# A nanobody against a bacterial DNA repair methyltransferase

The surface covered by this nanobody centred on a helix near the C-terminus of its target, together with the chain's tail and several neighbouring loops. The target was a methylated-DNA--[protein]-cysteine S-methyltransferase from Pseudomonadota, a type of enzyme that removes alkyl damage from DNA.

Target sequence: MKKTDQQCDVVFSTDLATIGLRFAGSKLIRVKYLDKQSAERALKTSQKAPPGKIAEAVKTKIEKYLEPGSKSKSIKVDVLLNVTPFQGEVLKQLQEIPYGETRSYGEIAKILKTSARAVGNACRNNPVPIIIPCHRVVAASGIGGYDGAKSGELLTIKRKLLMREGVSL

Starting nanobody: QVQLQESGGGLVQPGGSLRLSCIASGRTFSIDAMGWFRQVPGKERTFVSGIFSGNDDTYYVNSVKGRFTISRDRAKNTVYLQMNSLKPEDTAVYYCAALLSDLRGMYWGQGTQVTVSS

Predicted complex (target, then binder):
Amino acid sequence: MKKTDQQCDVVFSTDLATIGLRFAGSKLIRVKYLDKQSAERALKTSQKAPPGKIAEAVKTKIEKYLEPGSKSKSIKVDVLLNVTPFQGEVLKQLQEIPYGETRSYGEIAKILKTSARAVGNACRNNPVPIIIPCHRVVAASGIGGYDGAKSGELLTIKRKLLMREGVSL
Amino acid sequence: QVQLQESGGGLVQPGGSLRLSCIASGRTFSIDAMGWFRQVPGKERTFVSGIFSGNDDTYYVNSVKGRFTISRDRAKNTVYLQMNSLKPEDTAVYYCAALLSDLRGMYWGQGTQVTVSS
């Protein structure tokens, strides 16, 4: 389910990134990191009606969770995931990684009896980053990629998340 | 192994300034980010500021924005924290931290005490 749905129900900026959210009814279905160009377009489009109560509440939870000095170590948001059974298994493993810890792609692959590449693909296609912490999965020899990128602004977001969490060796 | 050595802590009056330094030494593959955390006795260590290797992007906790500036000298593998307009609530042990590209986690320094009091 990798449609180019560019519509975001809510768009907002944080010190970490500009974030777009999409909902199906009351459930969050997509979190996107927007680049500068996409953020400008999405912010202009979102000038229409203000977000509903549920969308505003989820935005506030994410804003508070992402505050650089936040002491919150978890975030709970009601999500609706339309993913393959395999991707669902990977996302479950991600949800078990505590704040401040990491796992390698190979470690998860061993648990699920699959390849590190398959786990990496499932992480790349995580529909709700932040909520399901794919940033806590790293390569055995380094930080790895994030949201399909191995360099640039998206990888900087992963580094910010890992640094603020004080990740353990 | 990477070793981090902090310096520049001390006692200062409210409104004063200090500059912390942290030199990374030892055998390293690559440092993705360096930064500062602080700890008050009996509480957990908390993030203060970071500087990231990509484009030297910086990141600050809100309570220090506009007062603290993180910077680095890549040639010396050194990161600095310029702390201006210091307040008593900035009193803590300040720890340097490095996130390495080839390791899963952070290396920590030994800490340097900053005390802001009249």

All structures and effects on binding described here came from computational prediction, not from laboratory measurement. Residues are numbered sequentially along each chain, not by an antibody scheme, and belong to the nanobody unless marked as the target's.

In the starting model, A33, F37, F47, F52 and M106 surrounded target M163 on the helix. D32 and D57 formed salt bridges with target R159 and K160, respectively, while CDR3 ran alongside the target's tail. Each mutant was built on the running best and compared with it.

## CDR1 and the CDR3 loop

The first mutant was D32→L/L100→A. D32 had packed against target R159 and paired with its charge, whereas L100 had no lasting contact. Predicted binding was greatly diminished. L32 still lay against the arginine but could not form a salt bridge, and A33 lost target M163, although W108 gained target G166. The missing charge pair was a plausible cause, and the starting design remained the running best.

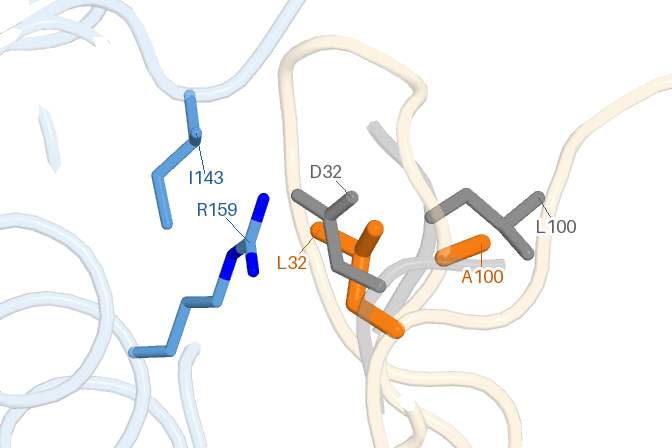
D32→L/L100→A near target I143 and R159, with old side chains in gray, new ones in orange and target residues in blue. These views use one predicted model apiece and draw its polar contacts as dashes; only those that persist from model to model count as bonds in the text.

In L100→A/L103→R, the same alanine accompanied a change at L103, which had only grazed target L169. Engineered into the running best, the pair tightened predicted binding, and both mutations were carried forward. R103 packed against target L169 and made a backbone hydrogen bond with target S141, while R104 gained target A140. A100 made no steady contact. Because a backbone bond needs no particular side chain, the benefit may have come from a better-seated loop, and it could not be assigned to either mutation alone.

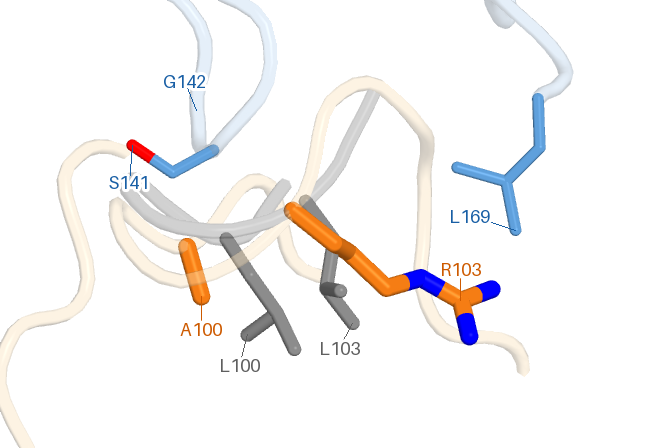
L100→A/L103→R beside target S141, G142 and L169.

## The cover over the helix and its flanks

F52→G/S53→W/L99→F/R103→P altered both CDR2 and CDR3. F52 had covered target T156, R159, K160 and M163, and S53 had hydrogen-bonded to target R159. L99 had touched target M163, and R103 had held target S141 and L169. The variant probably bound far less strongly, according to the model, and was discarded. No reliable docking emerged. Glycine removed a broad aromatic surface and proline restricted the loop's backbone, so either could have contributed.

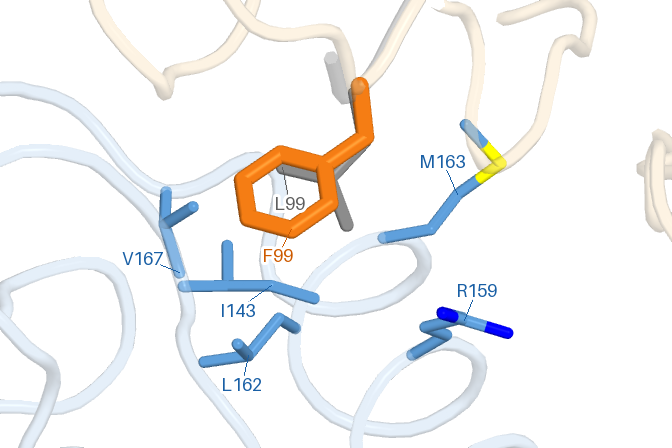
L99→F near target I143, R159, L162, M163 and V167, with the variant overlaid on the earlier pose.

G35→Y/L99→R/D102→T/G105→P again replaced the leucine against target M163. The other sites had made only glancing contact: G35 with target M163, D102 with target S141, and G105 with the tail from target V167 to L169. The variant behaved in the model as a severely compromised binder and was dropped. Its position on the target was uncertain. Arginine may have been unwelcome beside a nonpolar patch on a basic helix, and the glycine sites may have lacked room.

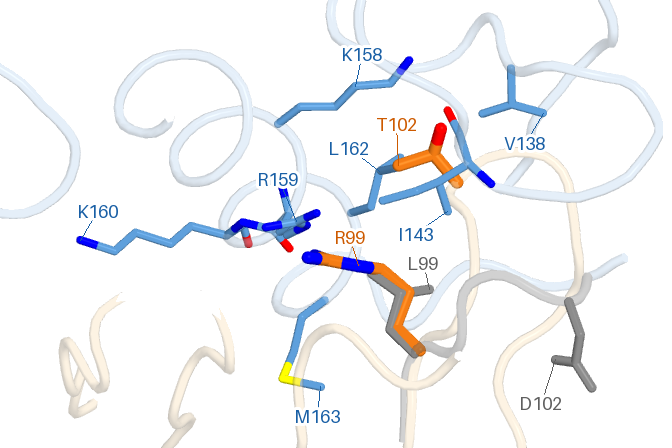
L99→R/D102→T overlaid on the earlier pose, near target V138, I143, R159, L162 and M163.

Next examined was D57→N/T58→S/A97→G/R104→L. D57 had paired with target K160, and R104 had paired with target E107 while resting on target V138 and A140. T58 and A97 had brushed target K160 and M163, respectively. Computed binding was sharply diminished, and the mutant was set aside. The complex could not be modelled with confidence, perhaps because charged partners had been neutralized on both sides of the interface at once.

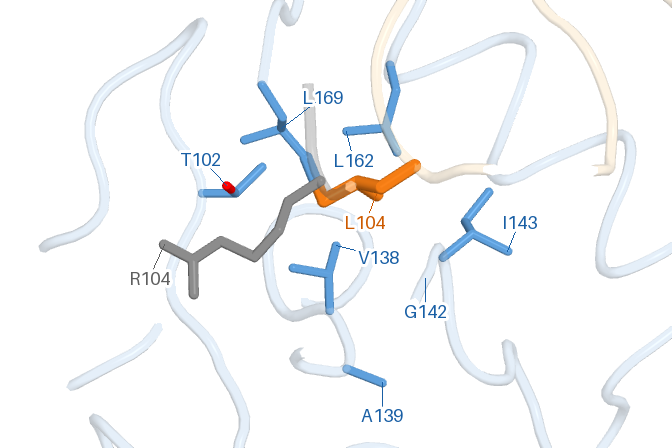
R104→L among target T102, V138, A139, G142 and I143.

## Around the target's methionine and arginine

A33→I/F52→L/N55→D/M106→L reshaped the surroundings of target M163, which A33, F52 and M106 had all touched. M106 had also packed on target G166 and V167, with a backbone hydrogen bond to the latter, while N55 had no steady partner. Introduced into the running best, these mutations loosened predicted binding and were not kept. I33 extended to target R159 and K160 as well as M163, L52 retained only target T156 and K160, and L106 preserved the methionine's contacts. Y59 lost target D15 and P68. With gains and losses mixed, the contacts offered no clear explanation.

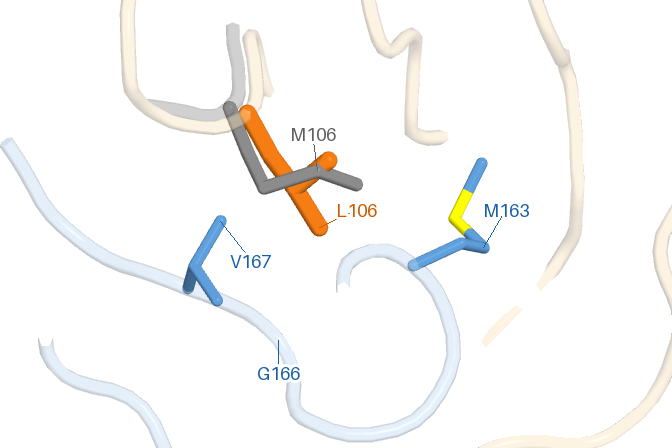
M106→L against target M163, G166 and V167.

S53→T/M106→L combined that leucine with a change to the serine that had hydrogen-bonded to target R159. The variant was expected to bind much less strongly and was rejected. T53 made no steady contact despite retaining a hydroxyl group. L106 kept its backbone bond but no longer packed on target V167, and A33 lost target M163. Threonine's extra methyl group may have disturbed the local geometry, although its effect was not isolated.

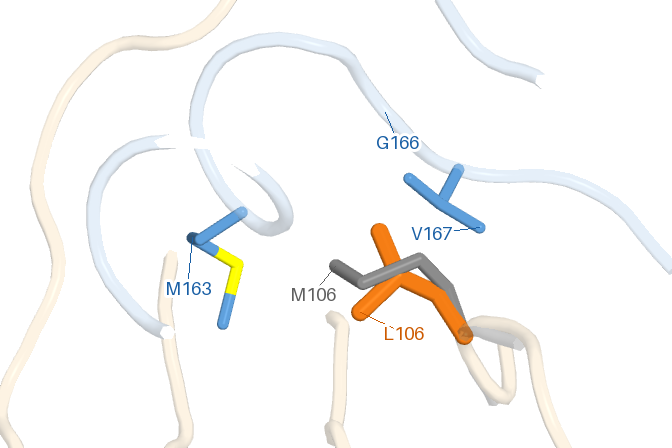
M106→L, from the S53→T/M106→L mutant, beside target M163, G166 and V167.

D32→L/S53→T changed both the salt-bridge partner and the hydrogen-bond partner of target R159. It behaved as a badly compromised binder in the prediction, leaving the running best in place. No dependable pose was found. Together with the earlier mutants at these sites, this suggested that the arginine needed well-placed polar partners.

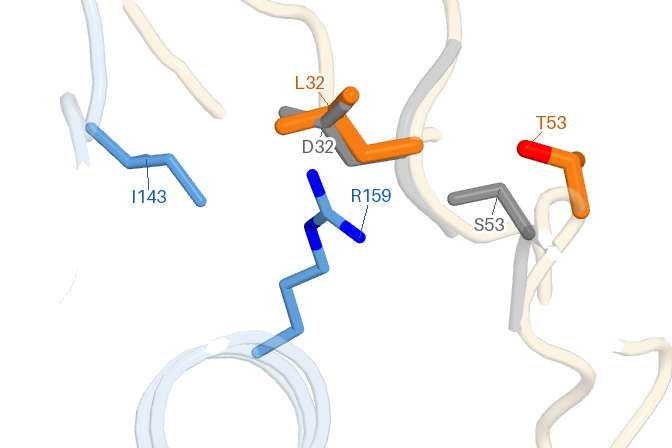
D32→L/S53→T near target I143 and R159, superimposed on the earlier pose.

F52→L/L99→V was then examined, shrinking two side chains that had rested on target M163. Modelled binding was greatly diminished, and neither mutation was retained. The nanobody found no well-defined position. Both replacements were hydrophobic, but shortening them together may have left the methionine poorly covered.

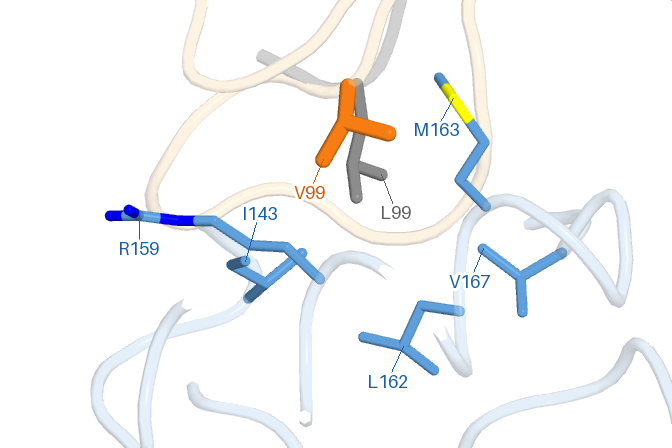
L99→V superimposed on the earlier pose, near target I143, R159, L162, M163 and V167.

D32→W/F52→W/L99→Y/R103→Y placed large aromatics across the interface. The old residues had supplied the salt bridge to target R159, packing along the helix, and contacts with target S141 and L169. Built into the running best, the mutations loosened predicted binding drastically and were discarded. No convincing complex formed in the model. Crowding and the lost charge pair were both possible causes.

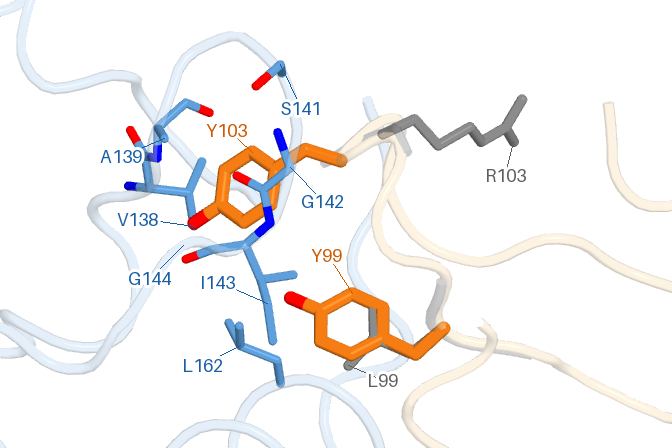
L99→Y/R103→Y placed on the earlier pose, near target V138, S141, G142, I143 and L162.

## The edges of the interface

In Y59→E/L99→V/R103→D/R104→M, the replaced tyrosine had spanned target D15, P68 and K160, and L99 had touched target M163. R103 had held target S141 and L169, and R104 had formed the salt bridge with target E107. By prediction, the variant bound far less strongly, and it was not adopted. E59 did form salt bridges with target K160 and R164, V99 still touched target M163, and F47 gained target P68. However, D103 merely skimmed the loop from target S141 to I143, and M104 packed on target V138 to A140 and G142 without a charge pair. A33 also lost target M163, and F52 lost target R159. The new salt bridges apparently could not offset the losses elsewhere.

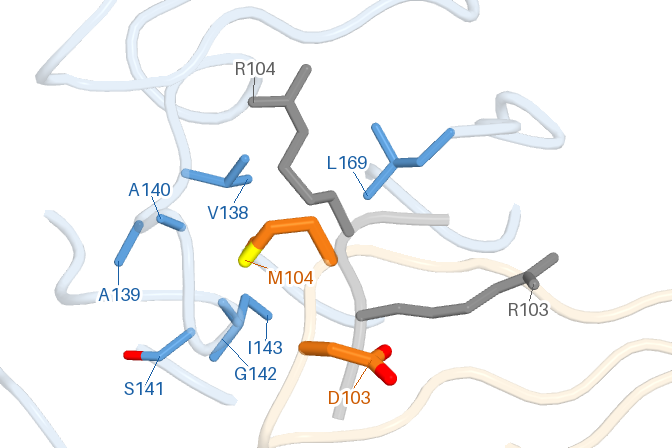
R103→D/R104→M beside target V138 to I143 and L169.

A33→Y/G105→Y enlarged two small residues, the first against target M163 and the second in light contact with the target's tail. The variant behaved as a much poorer binder in the model and was abandoned. Its docking was unresolved, possibly because one or both sites could not accommodate a ring.

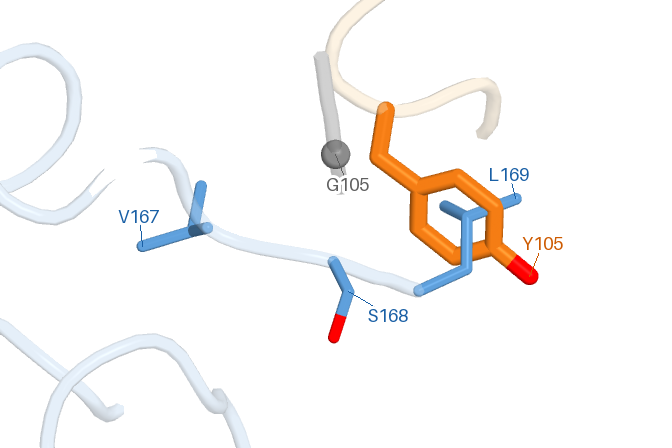
G105→Y near target V167, S168 and L169, shown on the earlier pose.

Y59→T/L99→R was examined next. Y59 had lain across target D15, P68 and K160, and L99 against target M163. Predicted binding fell steeply, so the running best stood. No trustworthy pose was obtained. Threonine offered less surface than tyrosine, and arginine again brought positive charge close to target R159, either of which might have been costly.

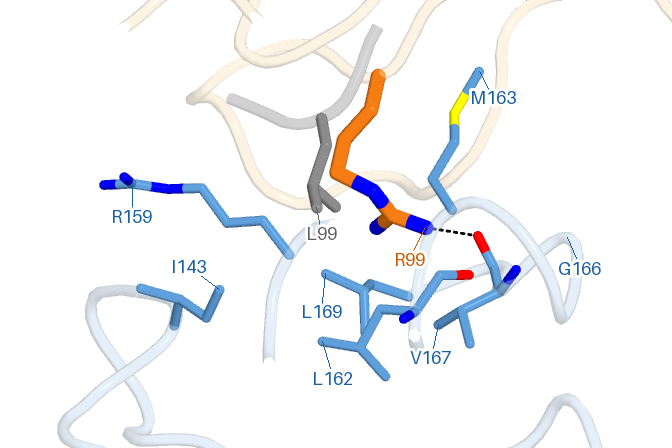
L99→R near target I143, R159, L162, M163 and V167.

## CDR1 and the helix face

F29→S/A33→I/F52→L/M106→L revisited the trio around target M163. F52 had also covered target T156, R159 and K160, and M106 had held target G166 and V167, whereas F29 had no stable contact. Engineered into the running best, the mutations tightened predicted binding, and all were carried forward. I33 packed on target R159, K160 and M163, L52 touched only target K160, and L106 kept the methionine's packing and backbone bond. F47 gained target P68, L99 gained target L162, and S101 gained target G144. The D57 salt bridge and the contact of Y59 with target D15 were lost.

Isoleucine seemed to take over part of the phenylalanine's role. Yet the same trio had fared worse with N55→D in place of F29→S, and neither D55 nor S29 made steady contact with the target. The contacts therefore did not explain the reversal, which might have reflected loop conformation or overall charge.

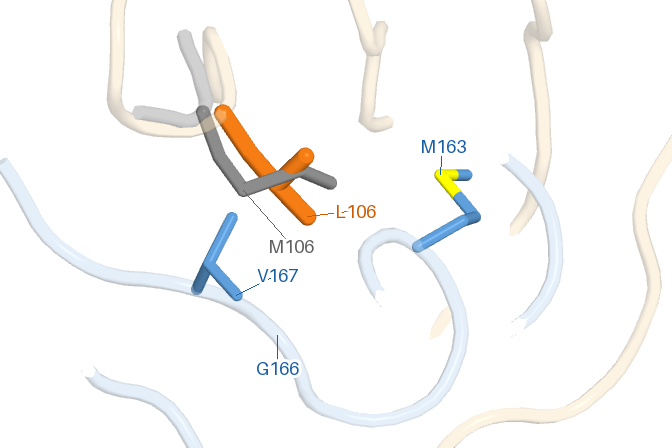
M106→L, from the F29→S/A33→I/F52→L/M106→L mutant, against target M163, G166 and V167.

In G35→W/Y59→D, the glycine had been at the fringe of target M163, and the tyrosine had packed on target K160. The model indicated that the variant probably bound far less strongly, and it was not kept. It had no clear docking position. Aspartate could in principle have paired with the lysine, but it sacrificed aromatic packing, and tryptophan may not have fitted.

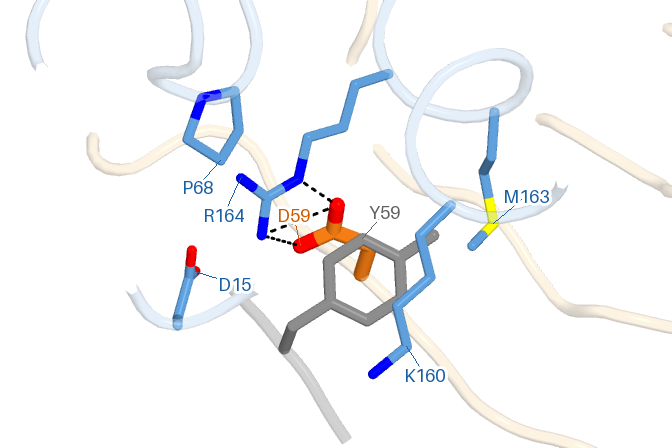
Y59→D near target D15, P68, K160, M163 and R164.

Y59→R/A97→V/L99→M/R103→Y replaced the tyrosine on target K160 and an alanine that had grazed target M163. By this stage, L99 had settled among target I143, R159, L162 and M163, and R103 made its backbone bond with target I143 while packing on target L169. The variant behaved as a severely weakened binder in the prediction and was dropped. It could not be placed reliably. Repulsion between R59 and target K160 was one possibility, and a poorer fit at position 99 was another.

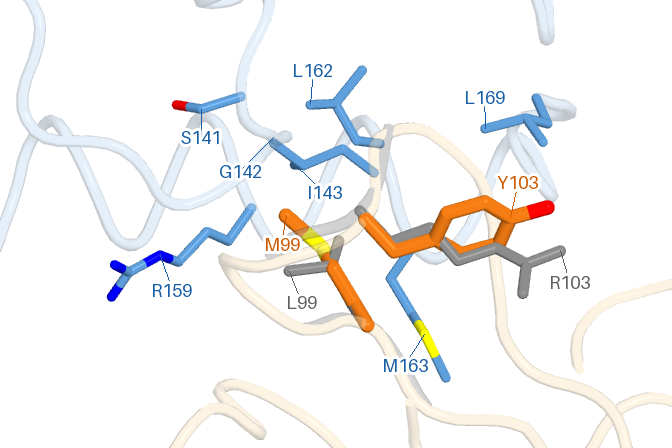
L99→M/R103→Y overlaid on the earlier pose, near target S141, I143, R159, L162, M163 and L169.

D32→L/I33→A/G54→A/D102→T was also examined. D32 had paired with target R159, and I33 had covered target R159, K160 and M163. G54 had no steady contact, and D102 had only brushed target S141 and G142. Computed binding was greatly diminished, and the mutations were rejected. No settled pose emerged. Besides removing the salt bridge, the mutant left both positions 33 and 52 smaller than in the running best or the starting design, respectively, which may have exposed the helix.

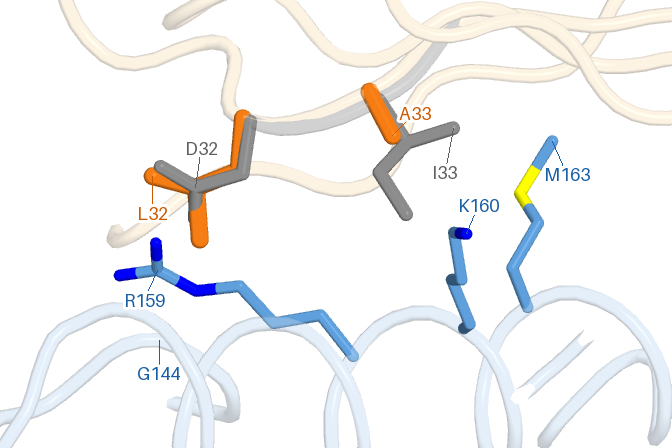
D32→L/I33→A superimposed on the earlier pose, near target G144, R159, K160 and M163.

## What the target favored

The best design overall carried F29→S/A33→I/F52→L/L100→A/L103→R/M106→L. It was predicted to bind far better than the starting nanobody, and its interface was modelled with confidence.

Final nanobody: QVQLQESGGGLVQPGGSLRLSCIASGRTSSIDIMGWFRQVPGKERTFVSGILSGNDDTYYVNSVKGRFTISRDRAKNTVYLQMNSLKPEDTAVYYCAALASDRRGLYWGQGTQVTVSS

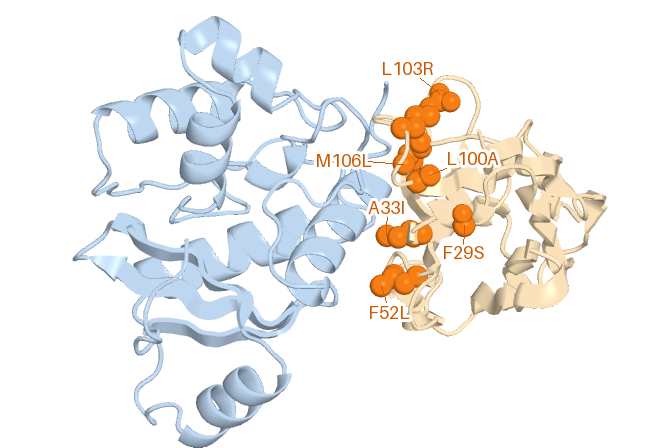
The final complex, with the target in pale blue, the nanobody in pale orange and the side chains changed from the start as orange spheres.

The predictions favored a close-fitting hydrophobic cover for target M163, supplied by I33, L99 and L106 with framework F37 and F47. Leucine was acceptable at position 52 in a design that also had isoleucine at 33. Y59 lay against target K160, and V61 against target P68 and G69.

Around this core, they favored complementary charges: D32 for target R159, E44 for target K73, and R104 for target E107. The salt bridge from D57 was absent in the best design. CDR3 was further held by backbone hydrogen bonds from R103 to target I143 and from L106 to target V167, with R103 also packing on target L169.

The predictions argued against removing the charge at 32 or 104, replacing S53, Y59, L99 or R103, and putting rings at the small positions 33, 35 and 105. Because every mutant combined several mutations, these preferences remained inferences from combinations, and even residues with no steady target contact appeared able to change the predicted outcome.